Engineer: An arginine on one helix of the target, an archaeal HTH cro/C1-type domain-containing protein, faces our nanobody.

The target sequence is MQMLCEKLAKFSIPAVRIAVSDTLYGNYKFSQETIASKLGVAQPAVYKYLRGKYSERVSMVTNFIKSNGIHEPIAKAIISGSDTLKVQEMIERLASSRKVSAYCNSLIKSGK

The starting nanobody is EVQLVESGGGLVQAGGSLRLSCVASGIPEGSDMLAWYRQPPGNERDWVATIFGDDAYYADSVKGRFTVSRDNAKNTLYLQMNSLEPEDTATYYCWDFDDIIWGQGTLVTVSS

A model of the two together, with the target as the first chain:
């Protein structure tokens, strides 16, 4: 249980960040520098997110998040001026949510 | 066994109001992050509203018309929907971060 949750957080946290980055960049025209600041990550990480520089498993989790709108409250919190600590709390809660974790587990179980 | 039961949907004319309820059972303690989503017929699931701690966040399409709230003593999440429009027609789902899958939802139909 603990080891599985830790593995899922390593994929799920980036996936949530990627989905939020895509929304802020594509829909709200935020710069990569601003996205990095709001997410509390280095600018090179945001560059990788927006250029698709991540594994197929992360990509599949990201698509699951986006198609279910799981990332949207975080994007809205950023747009509304929520501080970085609040944003990070939201990312961690959604990344570790059972809906996201169950999807990640289904990918691992199917050998993907 | 974790269960989320949405209720309160139905047929209503444009301009009307409905209140949706989501009762969570089988969860030892209520989550601090709860949300409403909706899936219009033939479309992807869209985020509607989230309550996280003392804060509430809304999609632009519903802001000012919908209000999310909760009663922790009853472990119940509410969505008050006012000034309903035909575009609000969808199956509405609640989400708790401890819930593994989407429930059956409650259908809201807004006629013109």
């Amino acid at each position: 249980m603990q080891m599985l949750c830790e593995k899922l957080a390593k994929f799920s946290i980036p996936a949530v960040r990627i989905a939020v980055s895509d929304t802020l960049y594509g829909n709200y025209k935020f710069s990569q520098e601003t996205i990095a600041s709001k997410l509390g990550v280095a600018q090179p990480a945001v560059y990788k997110y927006l250029r698709g520089k991540y594994s197929e498993r992360v990509s599949m989790v990201t698509n699951f998040i986006k198609s279910n709108g799981i990332h949207e409250p975080i994007a809205k919190a950023i747009i509304s001026g929520s501080d970085t600590l609040k944003v990070q709390e939201m990312i961690e809660r959604l990344a570790s949510s059972r809906k996201v974790s169950a999807y990640c587990n289904s990918l691992i179980k199917s050998g993907k | 066994e974790v269960q989320l039961v949405e209720s309160g949907g139905g047929l209503v004319q444009a301009g009307g109001s409905l209140r949706l309820s989501c009762v969570a059972s089988g969860i030892p303690e209520g989550s601090d992050m709860l949300a409403w989503y909706r899936q219009p017929p033939g479309n992807e699931r869209d985020w509607v509203a989230t309550i996280f701690g003392d804060d509430a966040y809304y999609a632009d399409s519903v802001k000012g018309r919908f209000t999310v709230s909760r009663d922790n003593a009853k472990n119940t999440l509410y969505l008050q929907m006012n000034s309903l429009e035909p575009e609000d027609t969808a199956t509405y789902y609640c989400w708790d971060f401890d819930d593994i899958i989407w429930g059956q939802g409650t259908l809201v139909t807004v006629s013109s």

What surrounds that arginine?

Analyst: The target's Arg93 lies near Met90 and Leu94, between Lys86 and the Arg98–Lys99 pair. Nanobody numbering here is sequential. All structures and binding effects are computed predictions rather than laboratory measurements.

Engineer: What comes of aspartate in place of the nanobody's Tyr57, alanine in place of Asp98 and asparagine in place of Asp99?

Analyst: Together they are predicted to be neutral, so the start remains the current lead. CDR2 loses packing on the target's Ala77 and Met90, and CDR3 its hold on Arg98 through Asp98. The pose shifts, and new packing elsewhere may compensate.

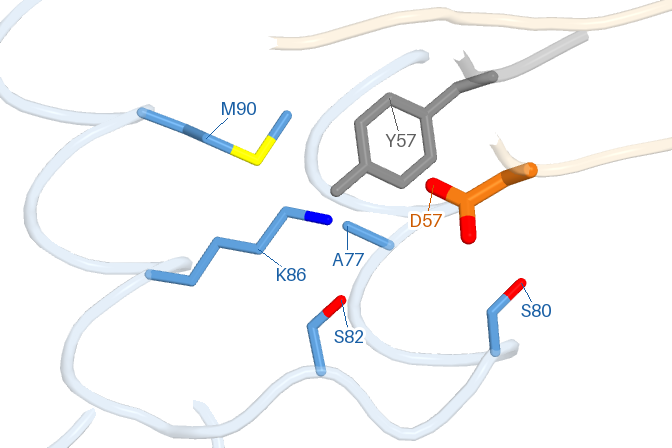
Aspartate in place of Tyr57 near target Ala77 and Met90, with old side chains gray, new ones orange and target residues blue. Dashes in these pictures mark polar contacts in a single prediction; some don't hold up in repeat predictions, and the text doesn't count them.

Engineer: And tyrosine in place of Asp98?

Analyst: That scores below the start. Asp98's backbone hydrogen-bonded to the target's Arg98, and the variant has no reliable pose to explain the drop.

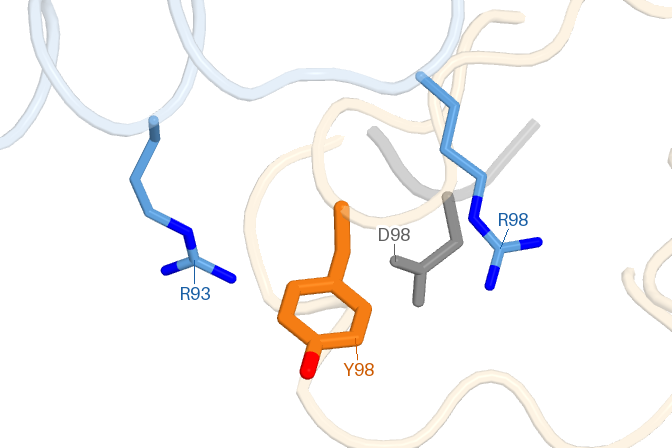
Tyrosine in place of Asp98, laid onto the earlier pose beside target Arg93 and Arg98.

Engineer: Take glutamate in place of Asp32, leucine in place of Phe52 and valine in place of Asp98.

Analyst: The set is predicted to be very harmful. CDR1's Asp32 paired with the target's Arg93, while CDR2's Phe52 lay against Lys86, Glu89 and Met90. The variant's placement is uncertain, and no single mutation can be blamed.

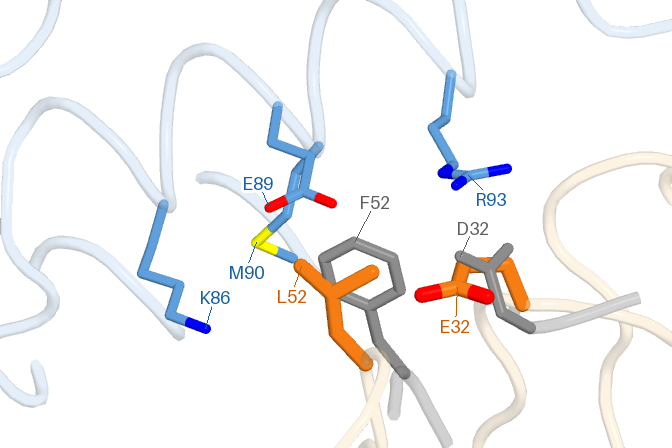
Leucine in place of Phe52 and glutamate in place of Asp32, with target Lys86, Glu89, Met90 and Arg93.

Engineer: How about threonine in place of both Ser31 and Ala56, with valine in place of Phe97?

Analyst: Predicted to be beneficial, this becomes the current lead. Phe97 touched the target's Arg93 and Ser97 and bonded backbone to backbone with Arg98; valine instead meets hydrophobic Leu94. Neither threonine makes much contact. Valine may fit better, but this round cannot isolate it.

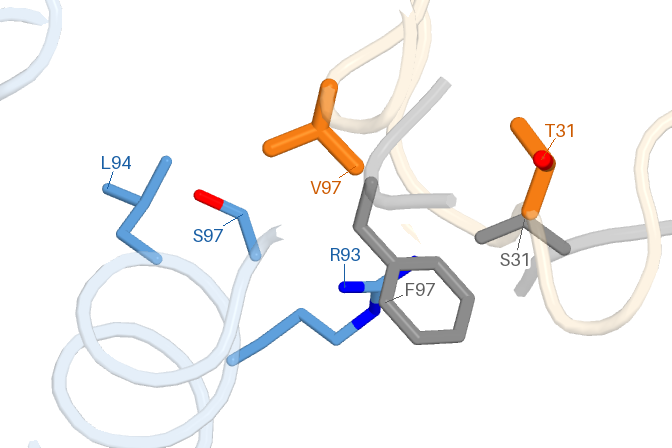
Valine in place of Phe97 and threonine in place of Ser31, near target Arg93, Leu94 and Ser97.

Engineer: What about aspartate in place of Gly30, and glutamate in place of both Trp95 and Asp98?

Analyst: They score far below the current lead. CDR3's Trp95 rested on the target's Lys99, and Asp98 had come to form a salt bridge with Arg93. No dependable pose shows what replaces these contacts.

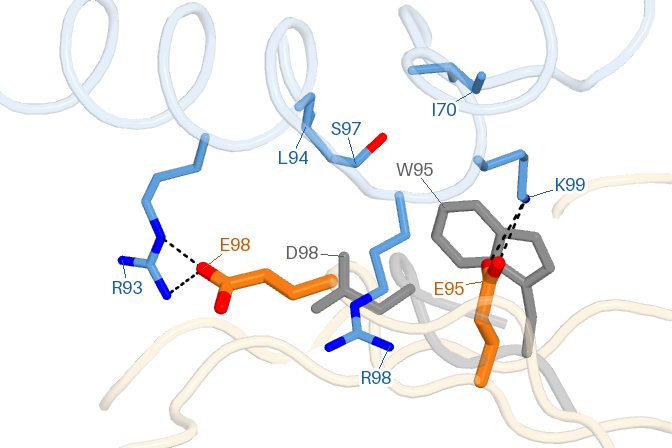
Glutamate in place of Trp95 and Asp98, with target Arg93, Arg98 and Lys99.

Engineer: Phenylalanine in place of Tyr57?

Analyst: The mutation is predicted to be harmless, without displacing the current lead. The ring leaves the target's Pro73 but still covers Ala77 and Met90, so the hydroxyl seems dispensable here.

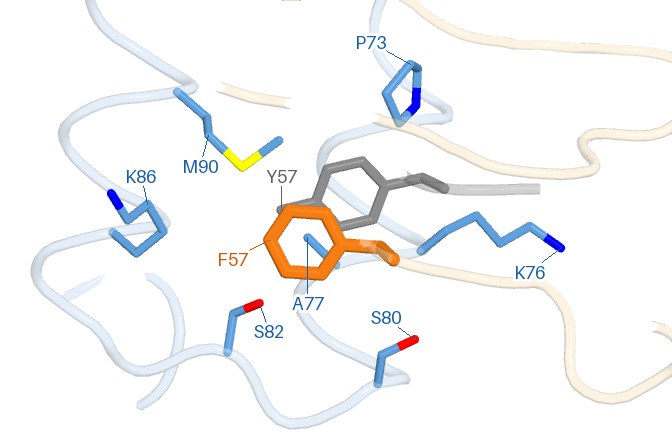
Phenylalanine in place of Tyr57, near target Pro73, Ala77 and Met90.

Engineer: Suppose we have glutamate in place of both Gly30 and Trp95, and glutamine in place of Val97.

Analyst: The combination is predicted to be deleterious. Glu95 forms a salt bridge with the target's Lys99, but Gln97 gives up the packing on Leu94, and Glu30 only grazes Arg93. An exposed charge pair may be poor payment for lost hydrophobic surface.

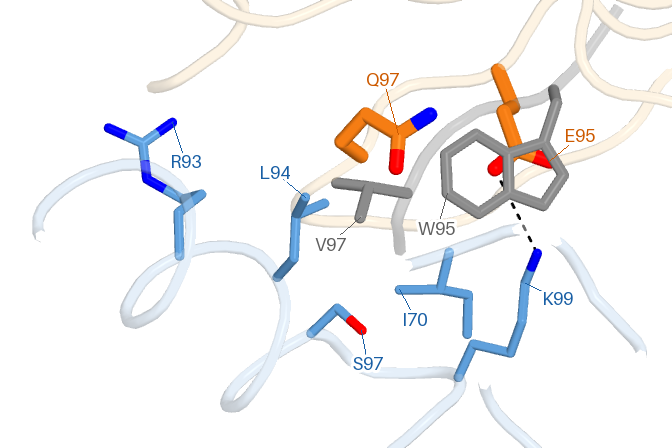
Glutamine in place of Val97 and glutamate in place of Trp95, near target Leu94 and Lys99.

Engineer: What does asparagine in place of Asp99 do alone?

Analyst: It scores far above the current lead and takes over. Asp99's backbone bonded to the target's Lys99, whereas Asn99 hydrogen-bonds to Arg98. The pose shifts, bringing Trp95 against the target's Gly69, Tyr57 against Ser82 and Met33 against Ile74. Removing an acid beside basic residues is an unexpected route to improvement, so the new seating may be the reason.

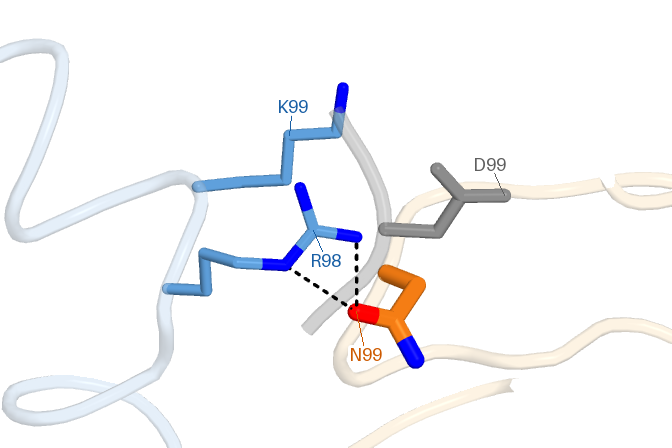
Asparagine in place of Asp99, beside target Arg98 and Lys99.

Engineer: Consider arginine in place of Gly30, leucine in place of Phe52 and asparagine in place of Asp55.

Analyst: These are predicted to be strongly deleterious. Gly30's backbone bonded to the target's Arg93, Phe52 covered Glu89, Met90 and Arg93, and Asp55 paired with Lys86. Losing the ring or the charge could matter, but the new pose is too uncertain to say.

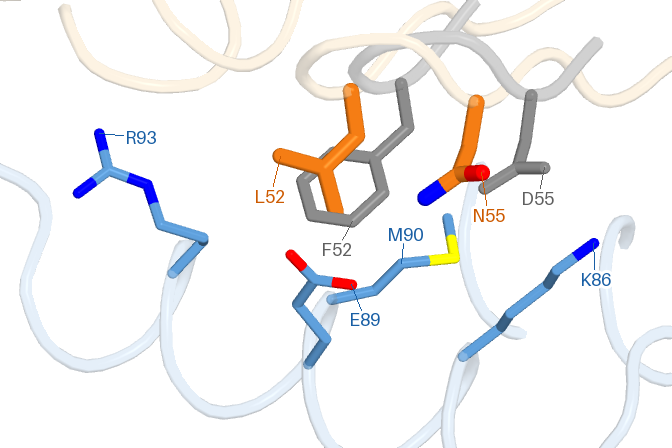
Leucine in place of Phe52 and asparagine in place of Asp55, with target Lys86, Glu89, Met90 and Arg93.

Engineer: And histidine in place of Gly30, phenylalanine in place of Tyr57 and proline in place of Asn99?

Analyst: That design scores far below the current lead. The three positions lose their hydrogen bonds to the target's Arg93, Ser82 and Arg98, respectively. Trp95 also leaves the target's Gly69 and Val97 leaves Ile70, suggesting that CDR3 is partly unseated.

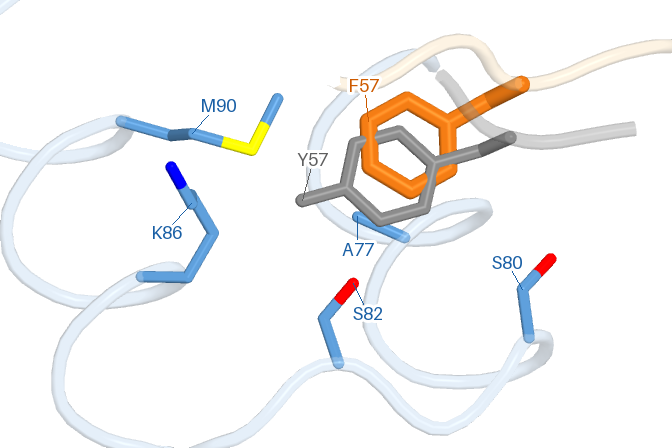
Phenylalanine in place of Tyr57, near target Ala77, Ser82 and Met90.

Engineer: How do leucine in place of Thr50 and isoleucine in place of Val97 fare?

Analyst: The pair is predicted to be harmful. Leu50 in CDR2 adds packing on the target's Pro73, and Ile97 keeps valine's contacts with Ile70 and Pro73. Crowding is possible, though the contacts don't explain the decline.

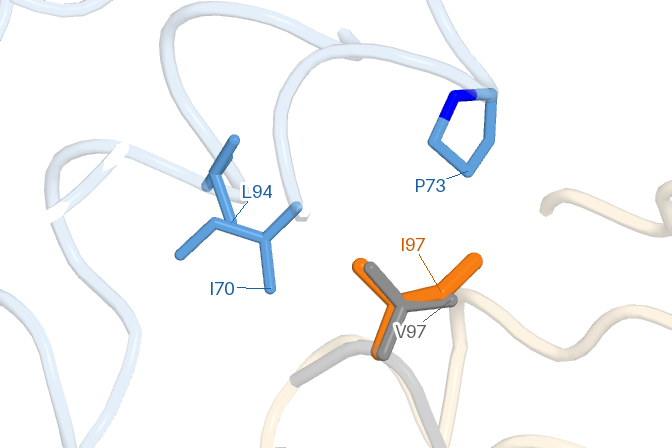
Isoleucine in place of Val97, near target Ile70 and Pro73.

Engineer: Arginine in place of Asp98?

Analyst: It scores level with the current lead, which stays. The salt bridge to the target's Arg93 gives way to like charges close together. However, the new side chain hydrogen-bonds to that residue's backbone and lies along it and Ser97, perhaps offsetting the repulsion.

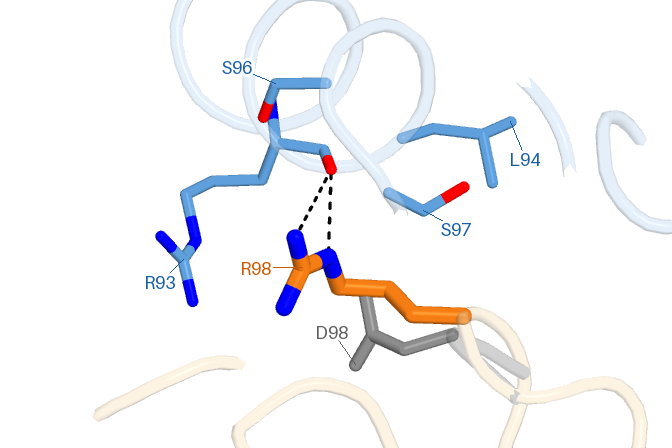
Arginine in place of Asp98, near target Arg93 and Ser97.

Engineer: What about aspartate in place of Tyr57 by itself?

Analyst: The predicted effect is neutral, and tyrosine stays. Aspartate loses the target's Ser80 and Met90 but still touches Ala77 and hydrogen-bonds to Ser82. An aromatic ring appears optional here.

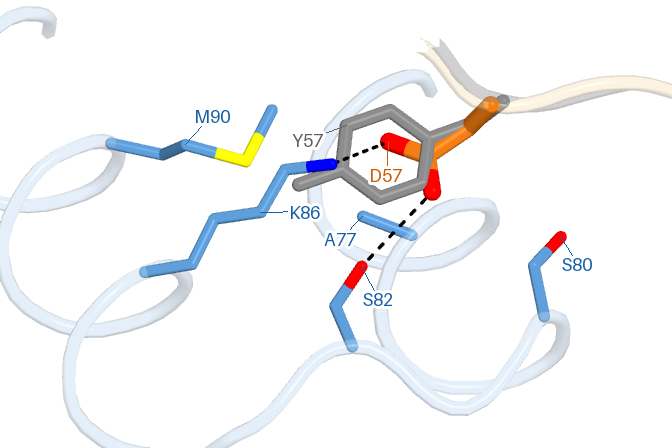
Aspartate in place of Tyr57, near target Ala77, Ser82 and Met90.

Engineer: Take phenylalanine in place of Asn99 and tyrosine in place of Ile100.

Analyst: They score below the current lead. Asn99's bond to the target's Arg98 disappears. CDR3's Ile100 nestled among the target's Phe64, Asn68, Ile70 and Lys99, while tyrosine lies on Arg98 and Lys99 in a shifted pose. Both new residues bond through their backbones to Lys99, apparently without making up the loss.

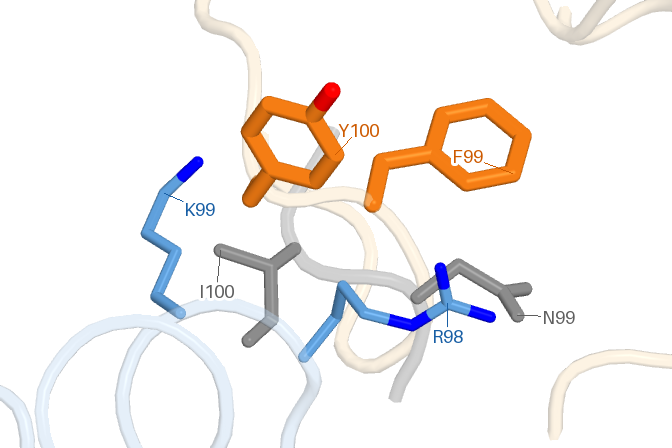
Tyrosine in place of Ile100 and phenylalanine in place of Asn99, with the old binder laid onto the new pose beside target Arg98 and Lys99.

Engineer: What happens with arginine in place of Gly30 and alanine in place of Asp98?

Analyst: The pair is predicted to be helpful and becomes the current lead. Arg30 keeps glycine's backbone bond to the target's Arg93, while Ala98 drops the salt bridge and makes little contact. The contacts don't account for the gain, but that bridge looks expendable.

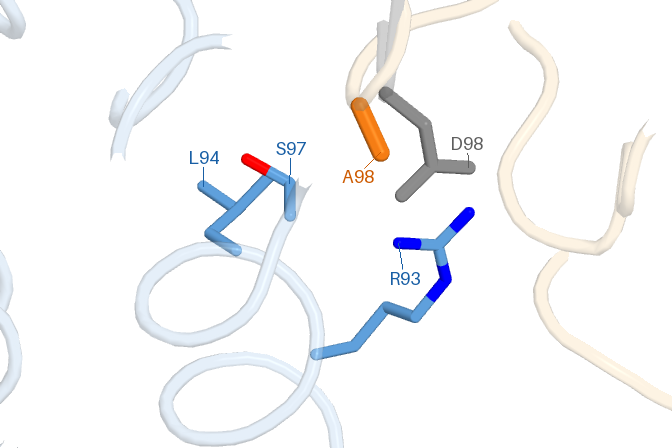
Alanine in place of Asp98, near target Arg93, Leu94 and Ser97.

Engineer: And asparagine in place of Tyr58, with leucine in place of Ala98?

Analyst: They are predicted to be neutral and aren't kept. CDR2's position 58 only brushes the target's Ser80 either way. Leu98 gains packing on the target's Arg93, Leu94 and Ser97, perhaps balanced by Tyr57 leaving Met90 and Ile100 leaving Phe64.

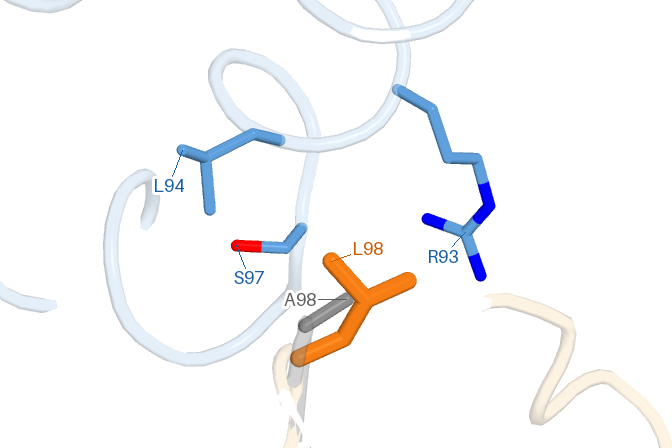
Leucine in place of Ala98, near target Arg93, Leu94 and Ser97.

Engineer: How about tyrosine in place of Phe52, and serine in place of both Tyr57 and Ile100?

Analyst: This scores far below the current lead. Tyr52 keeps the ring's contacts and adds the target's Lys86, but Asp55's salt bridge there breaks. Ser57 loses its hold around the target's Ala77 and Ser82, and Ser100 retains only Lys99. Several weakened patches probably share the cost.

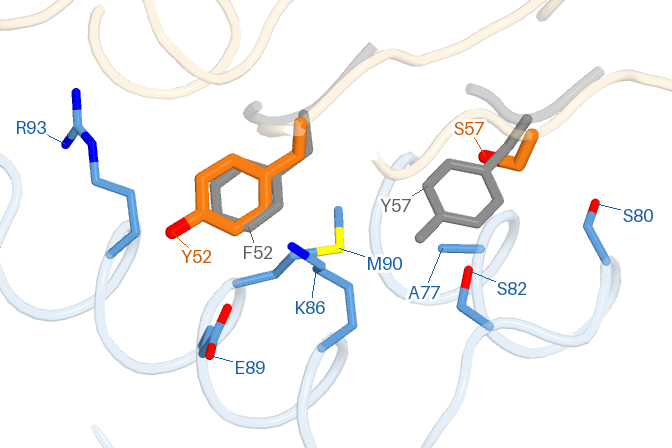
Tyrosine in place of Phe52 and serine in place of Tyr57, near target Ala77, Ser82, Lys86 and Met90.

Engineer: Which design is best overall?

Analyst: The one carrying Arg30, Thr31, Thr56, Val97, Ala98 and Asn99. It scores far above the start, with a confidently predicted interface.

Its sequence is EVQLVESGGGLVQAGGSLRLSCVASGIPERTDMLAWYRQPPGNERDWVATIFGDDTYYADSVKGRFTVSRDNAKNTLYLQMNSLEPEDTATYYCWDVANIIWGQGTLVTVSS

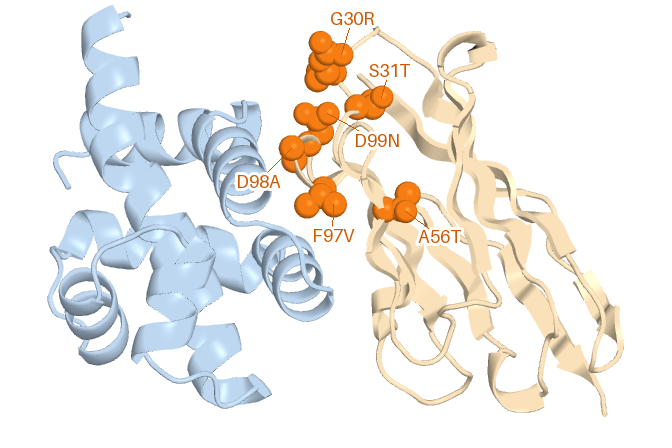
The final complex, with the target pale blue, the binder pale orange and side chains that differ from the start as orange spheres.

Engineer: So what does this target want from a binder?

Analyst: The predictions favor hydrophobic CDR3 side chains, Trp95, Val97 and Ile100, over the target's Phe64, Ile70 and Pro73, with uncharged Asn99 as the clearest single gain. They favor keeping Met33 and Phe52 against the target's Met90 and Arg93, flanked by acids: Asp32 for Arg93 and Asp55 for Lys86. Position 57 accepts tyrosine or aspartate, both hydrogen-bonding to the target's Ser82, and position 98 needs no acid.

They disfavor glutamate at 95, leucine at 52, extra bulk at 50 and 97, and serine or tyrosine at 100, although those appear only in combinations. Despite this site's many basic residues, adding negative charge brings no predicted gain in these rounds.